# Editing a nanobody against holo-[acyl-carrier-protein] synthase

The target was bacterial holo-[acyl-carrier-protein] synthase.

Target sequence: MPIVGHGVDLTEIDRVARMLDEHGVRFRDRVFTAAEQSYAEAARRGRAERYAARFAGKEAVLKALGTGLRGGMRWTEIAFEHTPRGGPVVALSGRCRVVADGLGVVAWHVSFSHVRGPGGESHGSGLALASVIAWGEEPLRATSGAGC

Starting nanobody, numbered sequentially along the chain: EVQLVESGGGLVQPGGSLRLSCAASGFTFQMYDMSWVRQAPGKGLEWIGRIAFLLGTNYNPSLKSLVTISRDNSKNTLYLQMNSLRAEDTATYYCAKDRDEFIVPGNDISGLDYWGQGTTVTVSS

In silico complex, binder last:
């Protein structure tokens, strides 16, 4: 499988925490799907970390899609789901899915990581990291075109 | 109503520096990506850069070493710092707001839905 793209992003957890505190549902609904919000809100600790990881993931997907991007895409078109057995998976919709399909993307590999900030367990401090790889189908062996 | 008002333009000597400001009102400033765009006399629009609502910046590669974009969310103000100005930097400079739901990467200005009137910078000896 050829790699179509690779994206990495770091997001400061305390910036996301501030947006959650100051803007509440307006921020959450703009950037995150209902499912992403449910997963993040279920956290006993690390609510902001879960949101920050999803945001970093969305940025990483955009970077992996590169120059195929156009206006008219929404943040919620890039969603990350968490399964009981495994790590996060990405689901694309709308314009973002059209772009990915046009680039030949058939699979994504996603990894999240985070670190806490120095100086202890301050809530919201630290960095969330996302890494995504977009995989394409093996190109069909081209025969010469018909020529038009 | 969304309003964007640029200021800080004027006449500057080659090699000089200038800081432009953009005062924003009529929307929740800190929730939007903001861009700077310029137009030299007789030329098309040239995207300078963007600052994301979480403060990441992206710049036109040809201008990256000459400009710095920043914002002050407590003052609803966007800034453009320009250094080592040359005659080719003479232009009208616009600030612009991205759509609330849309992502506009790189030099694609099609997602900028509101623009200021612009402030003119003239670089001349």
């Amino acid at each position: 499988m050829p790699i179509v793209g690779h994206g990495v992003d770091l997001t400061e957890i305390d910036r996301v925490a501030r947006m959650l505190d100051e803007h509440g549902v307006r921020f959450r609904d703009r950037v995150f799907t209902a499912a992403e919000q449910s997963y993040a809100e279920a956290a006993r600790r690390g609510r902001a970390e879960r949101y920050a990881a999803r945001f970093a993931g969305k940025e990483a997907v955009l970077k992996a899609l590169g120059t195929g991007l156009r206006g008219g895409m929404r943040w919620t078109e890039i969603a990350f789901e968490h399964t009981p057995r495994g790590g996060p998976v990405v689901a694309l919709s709308g314009r973002c899915r059209v772009v990915a399909d046009g680039l030949g993307v058939v699979a994504w590999h996603v990894s999240f990581s985070h670190v806490r900030g120095p100086g202890g367990e301050s809530h919201g401090s630290g960095l969330a990291l996302a890494s995504v790889i977009a995989w394409g189908e093996e190109p069909l062996r081209a025969t010469s075109g018909a020529g038009c | 109503e969304v309003q964007l008002v640029e200021s800080g333009g004027g006449l500057v000597q080659p090699g000089g520096s200038l800081r432009l400001s953009c005062a924003a009102s009529g929307f929740t400033f800190q929730m939007y990506d903001m861009s700077w765009v310029r137009q030299a006399p007789g030329k098309g629009l040239e995207w300078i850069g963007r600052i994301a609502f979480l403060l990441g910046t992206n710049y036109n590669p040809s201008l990256k070493s000459l400009v710095t974009i920043s914002r002050d969310n407590s003052k609803n103000t966007l800034y453009l710092q320009m250094n080592s100005l040359r005659a080719e930097d003479t232009a009208t400079y616009y600030c612009a707001k991205d759509r609330d739901e849309f992502i506009v990467p790189g030099n694609d200005i099609s997602g900028l839905d509101y623009w200021g009137q612009g402030t003119t910078v003239t670089v001349s000896s």

All structures and binding outcomes here were predicted by computer, and none was measured.

## Step 1: M31D

Binder M31, in CDR1, lay against target H23 and R26, and its backbone hydrogen-bonded to target R30. With M31D introduced, the predicted verdict for binding was impairment. The variant could not be placed reliably, but a short, charged aspartate probably lost the packing that methionine supplied.

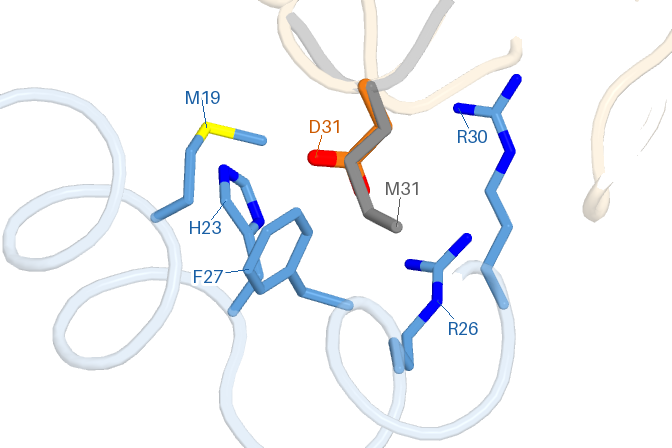
M31D laid onto the earlier pose near target H23, R26 and R30, with the old side chain gray, the new one orange and target residues blue. Dashes in these pictures mark polar contacts in a single prediction; some don't hold up in repeat predictions, and the text doesn't count them.

## Step 2: T28V and I103Y

Binder T28 (CDR1) had no steady contact, while I103 (CDR3) touched target L62 and W75 and paired backbones with M73. The binder was altered by T28V and I103Y, and its predicted grip loosened. No dependable pose emerged. Tyrosine may have been too bulky, though neither edit was tested alone.

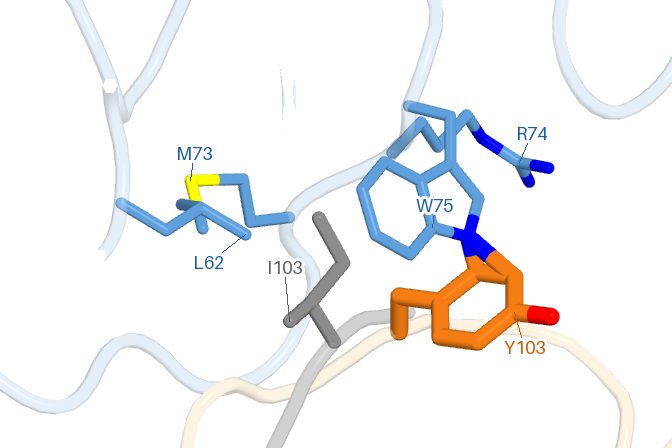
I103Y beside target L62, M73, R74 and W75.

## Step 3: F53G

Binder F53, in CDR2, sat against target M19, F27 and F55. F53G probably impaired binding, according to the prediction. The new geometry was uncertain, but removing the ring presumably left this hydrophobic patch on the target's helices uncovered.

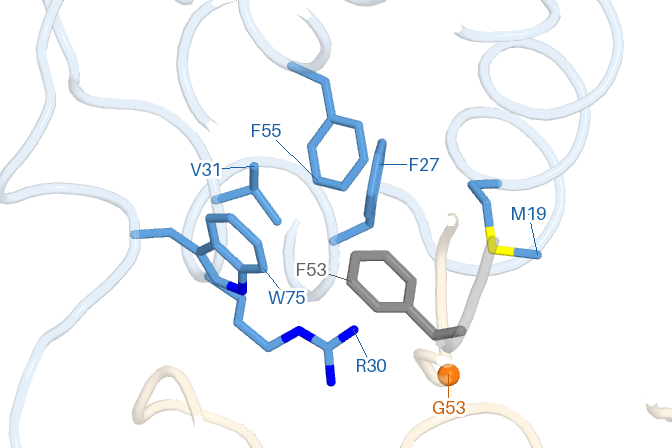
F53G among target M19, F27, V31, F55 and W75.

## Step 4: L55G

Binder L55, also in CDR2, leaned on target R15. The computed outcome of L55G was a gain in binding, and the variant replaced the start as the running best. Glycine only grazed R15, but neighboring binder L54 gained packing against target T11 and V16. Dropping the side chain may have let the loop seat L54 more fully.

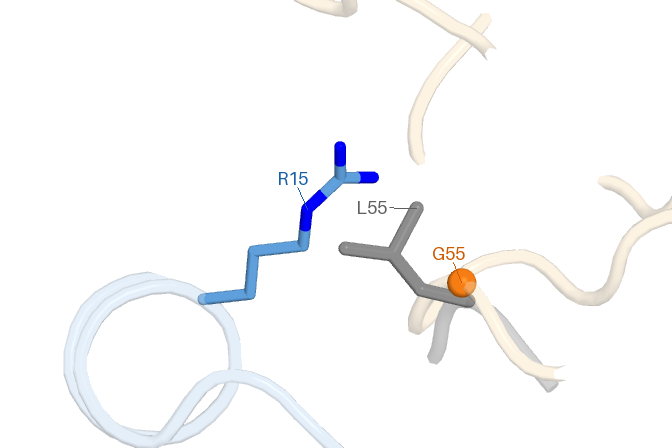
L55G beside target R15, with the old binder laid onto the new pose.

## Step 5: L54D

Binder L54 now contacted target T11, R15, V16, F27 and F55. With L54D, the predicted verdict was severe impairment. No trustworthy pose was found. Burying a carboxylate in a largely nonpolar site probably cost more than any pairing with R15 could repay.

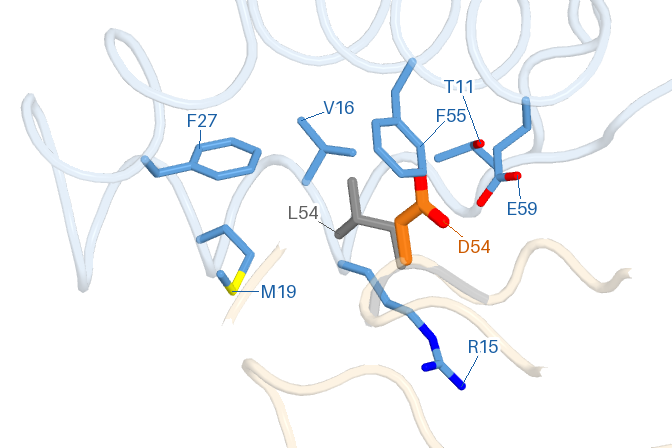
L54D laid onto the earlier pose among target T11, R15, V16, F27 and F55.

## Step 6: L54F and V104L

Binder L54 occupied that same site, while V104 (CDR3) touched target L62, M73 and W75 and made backbone hydrogen bonds with G72 and M73. L54F and V104L together loosened the modelled grip greatly. The placement was unresolved. Both edits added hydrophobic bulk, so crowding at either site was plausible.

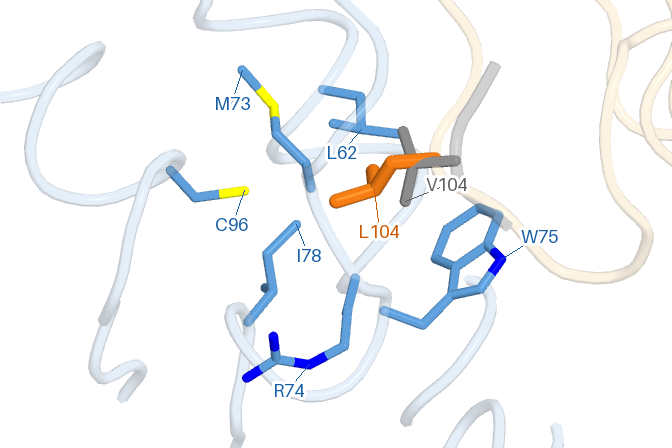
V104L near target L62, M73, R74 and W75.

## Step 7: G106S and N107Q

In CDR3, binder G106 brushed target R70 and G71, and binder N107 skimmed target G66, T67 and L69. G106S with N107Q probably made no difference to predicted binding, and neither was kept. The serine hydrogen-bonded to the G71 backbone, and the glutamine hardly reached G66. A bond at the rim may simply have replaced one to water.

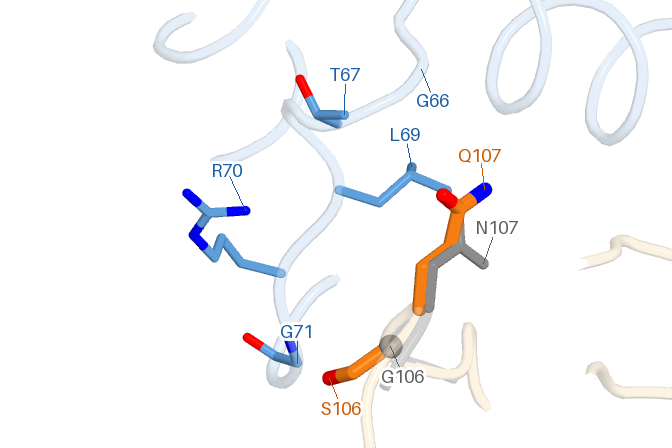
G106S and N107Q alongside target G66, T67, L69, R70 and G71.

## Step 8: F102V and P105H

Binder F102 (CDR3) nestled among target M19, R26, F27, R30 and V31, while binder P105 just reached target G71 and W75. The computed outcome of F102V with P105H was no real change, so the running best stood.

Valine lay against target G72, and histidine against L62 and L69. Binder E101 lost its salt bridges to target R26 and R30, while binder D100 gained one to R30. The rearranged loop's new contacts apparently offset its losses.

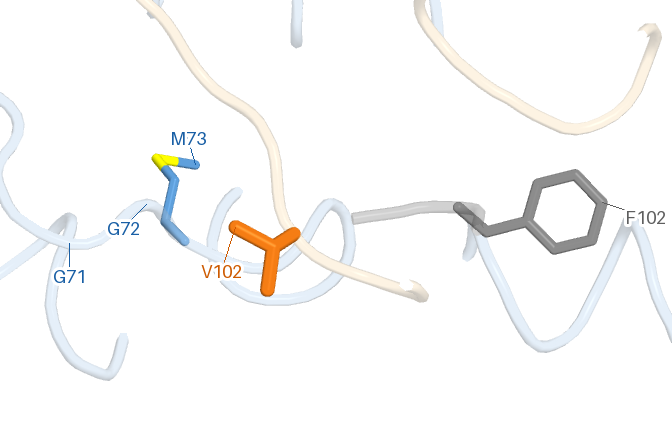
F102V near target G71, G72 and M73, with the old binder laid onto the new pose.

## Step 9: G55Q and E101R

Binder G55 grazed target R15, and binder E101 (CDR3) formed salt bridges with target R26 and R30. With G55Q and E101R introduced, the predicted verdict was heavy impairment. The variant had no reliable pose. Arginine facing arginines probably brought repulsion, and glutamine may also have undone the benefit of glycine.

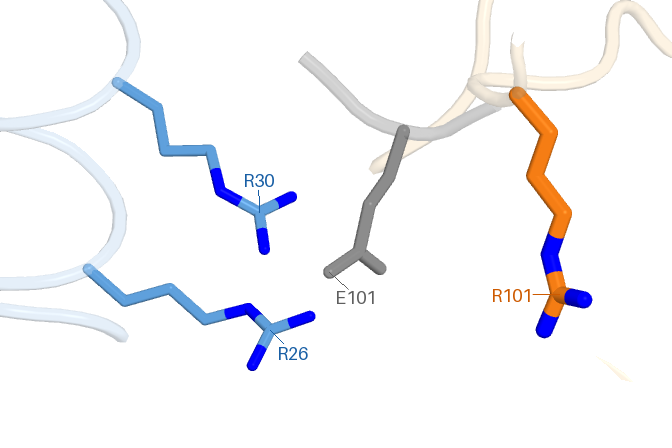
E101R laid onto the earlier pose, next to target R26 and R30.

## Step 10: Q30S and A52N

Binder Q30 (CDR1) touched target M19 and hydrogen-bonded to E22, while binder A52 (CDR2) scarcely met target E59. The binder was altered by Q30S and A52N, and its predicted grip tightened greatly. Both edits entered the running best.

Serine hydrogen-bonded to target H23, and asparagine bonded to E59 and rested on target F55. Binder F102 gained contact with H23, although binder R50 lost its salt bridge to E59. Short polar side chains seemed to fit well here, but the credit could not be divided.

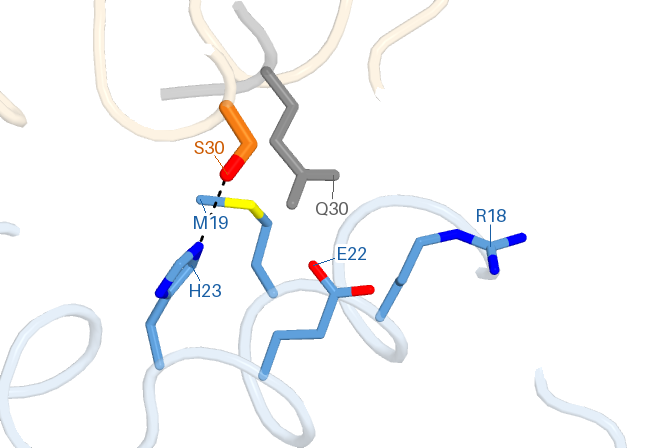
Q30S near target R18, M19, E22 and H23.

## Step 11: S30R

Binder S30 held the hydrogen bond to target H23. S30R probably impaired binding, and by a large predicted margin. Arginine formed a salt bridge with target E22, but binder M31, F53 and L54 lost packing against target R26, V31 and M19, respectively. Accommodating the long side chain seemingly disturbed more valuable contacts.

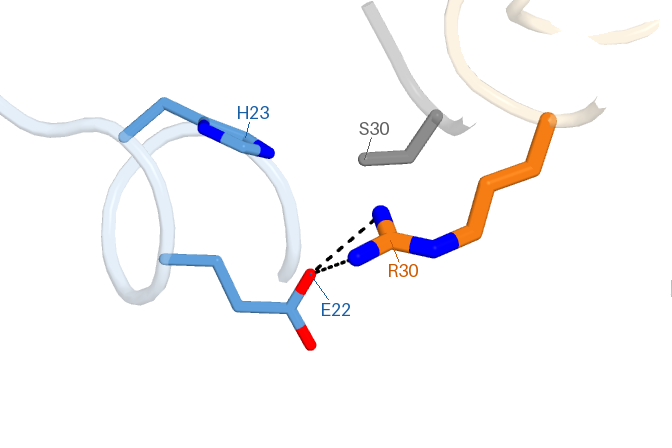
S30R beside target E22 and H23.

## Step 12: I103G and P105T

Binder I103 now rested on target G72, and binder P105 brushed target L69, R70 and W75. The computed outcome of I103G with P105T was a gain in binding, and both were carried forward.

The backbones of binder G103 and F102 gained hydrogen bonds to W75, and binder V104 exchanged target L62 for R74. Threonine only skimmed R70. Replacing a branched residue and a rigid proline may have freed the backbone to approach W75.

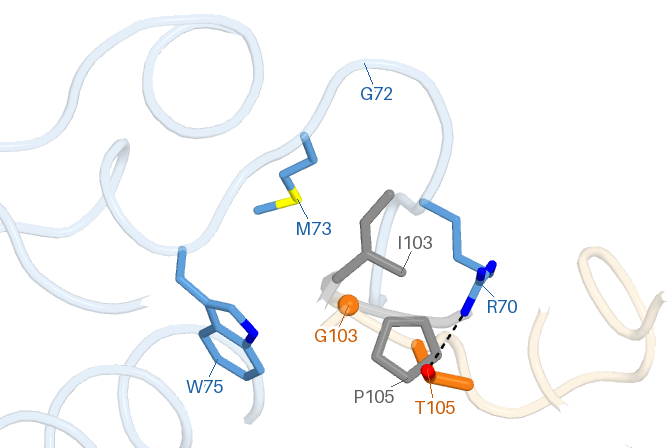
I103G and P105T near target R70, G72, M73 and W75.

## Step 13: R99D and F102Y

Binder R99 (CDR3) had no steady target contact. Binder F102 touched target M19, H23, R26, F27 and R30, with its backbone bonded to W75. With R99D and F102Y, the predicted verdict was severe impairment.

Tyrosine kept most of that packing and hydrogen-bonded to H23, while binder F53 lost W75. These contacts hardly explained so large a drop. Burying the hydroxyl or reversing a charge within the loop may have been costly.

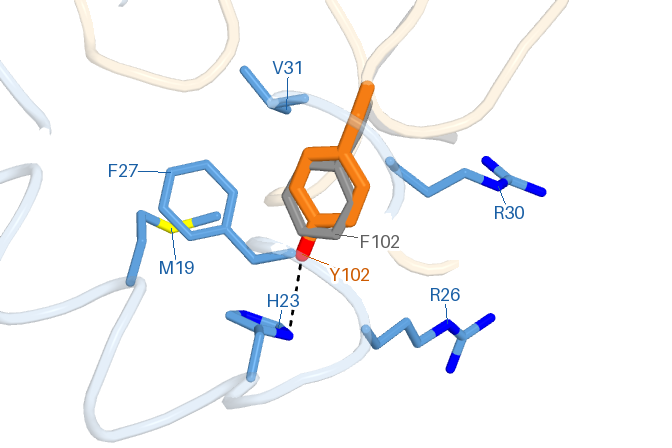
F102Y among target M19, H23, R26, F27, R30 and V31.

## Step 14: L54P and G55A

Binder L54 contacted target R15, V16, M19 and F55, and binder G55 lightly met R15. The binder was altered by L54P and G55A, and its modelled grip loosened sharply. Proline kept only F55, while alanine leaned on R15. Lost leucine packing and a stiffer CDR2 were both likely contributors.

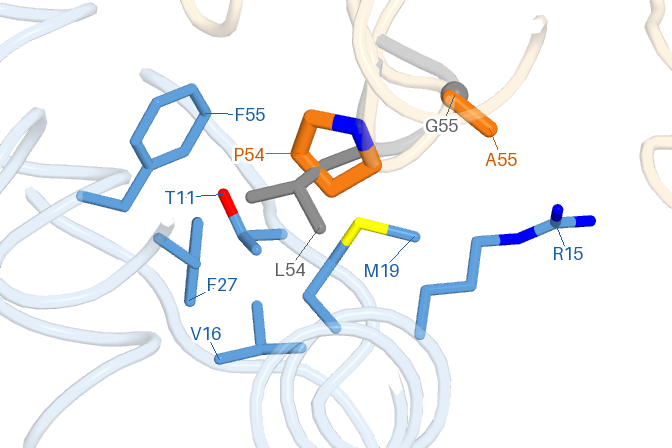
L54P and G55A near target R15, V16, M19 and F55.

## Step 15: T28S and F102I

Binder T28 grazed target H23, and binder F102 lay among target M19, H23, R26, F27 and R30. T28S with F102I was predicted to impair binding. Serine made no steady contact, and isoleucine lost H23 and R26. It probably covered this site less well than a flat ring. Valine had been tolerated in step 8, but alongside P105H and in a rearranged loop.

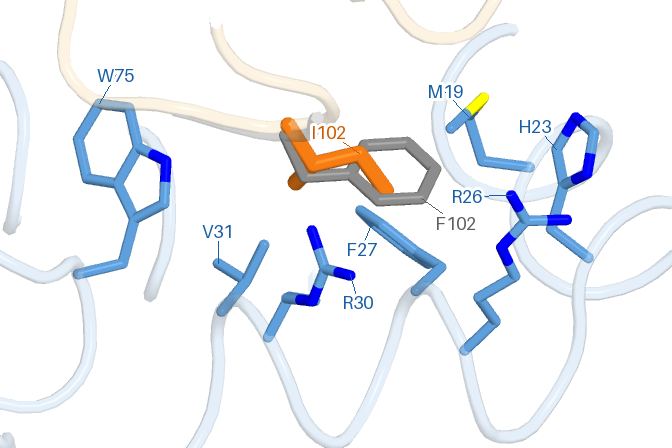
F102I among target M19, H23, R26, F27, R30 and W75.

## Step 16: T105Y

Binder T105 only skimmed target R70. The computed outcome of T105Y was a large loss of binding. Tyrosine reached target L62, and binder F53 gained target M19, so the contacts did not explain the loss. The ring may have strained this loop arrangement, although histidine had been tolerated in an earlier one.

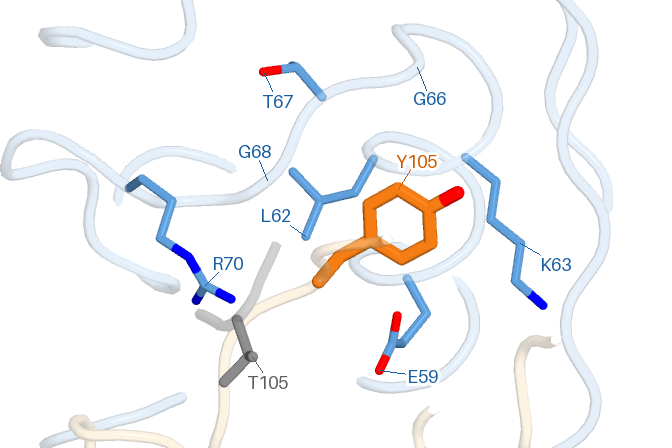
T105Y near target E59, L62, K63 and R70.

## Step 17: E101G and F102Y

Binder E101 formed a salt bridge with target R26 and a backbone hydrogen bond to R30, while binder F102 occupied its site around target M19 and F27. With E101G and F102Y introduced, the predicted verdict was major impairment.

The pose shifted, with glycine pairing backbones with target W75 and tyrosine moving to target G72, M73 and R74. Losing the acidic anchor may have released the loop, though tyrosine could also have contributed, as in step 13.

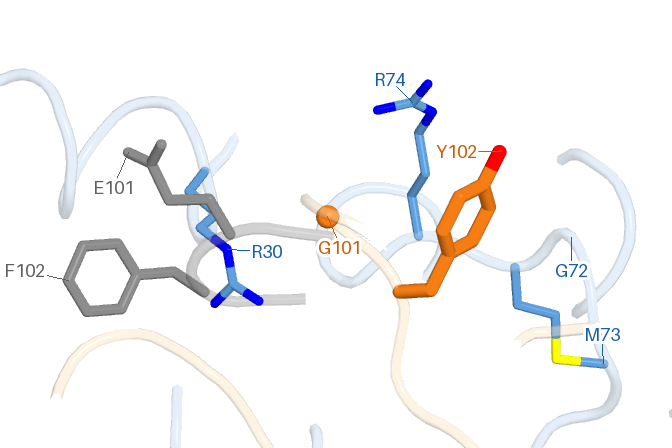
E101G and F102Y near target R30, G72, M73 and R74, with the old binder laid onto the new pose.

## The overall best design

The step 12 design finished best, with predicted binding far better than the start. It carried Q30S, A52N, L55G, I103G and P105T.

Final sequence: EVQLVESGGGLVQPGGSLRLSCAASGFTFSMYDMSWVRQAPGKGLEWIGRINFLGGTNYNPSLKSLVTISRDNSKNTLYLQMNSLRAEDTATYYCAKDRDEFGVTGNDISGLDYWGQGTTVTVSS

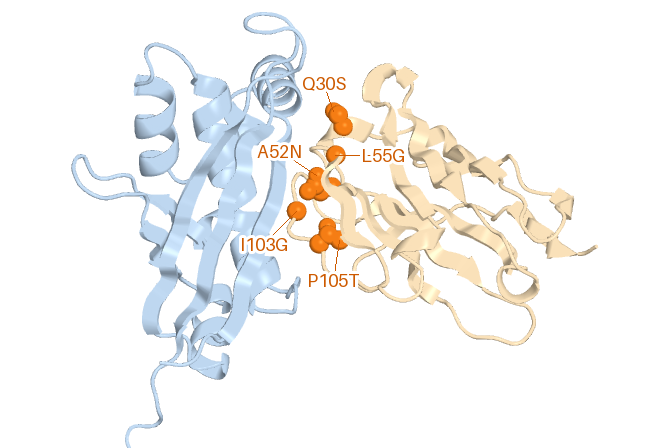
The final complex, with the target pale blue, the binder pale orange and side chains that differ from the start as orange spheres.

## What this target wanted from a binder

The predictions favored a hydrophobic core of binder F53, L54 and F102 against the target's helical surface around M19, F27 and F55. Binder M31 added packing on target H23 and R26, and binder V104 on target M73, R74 and W75.

Around that core, they favored short polar side chains at binder positions 30 and 52, facing target H23 and E59, and an acid at 101 facing target R26. Glycine suited 55 and, together with threonine at 105, suited 103, probably by letting the loops settle closer.

They argued against aspartate at 31 or 54, removing the ring at 53, arginine at 30 and tyrosine at 105. Paired edits also cautioned, less directly, against replacing E101, putting tyrosine or isoleucine at 102, adding bulk at 54, 103 or 104, and placing proline at 54.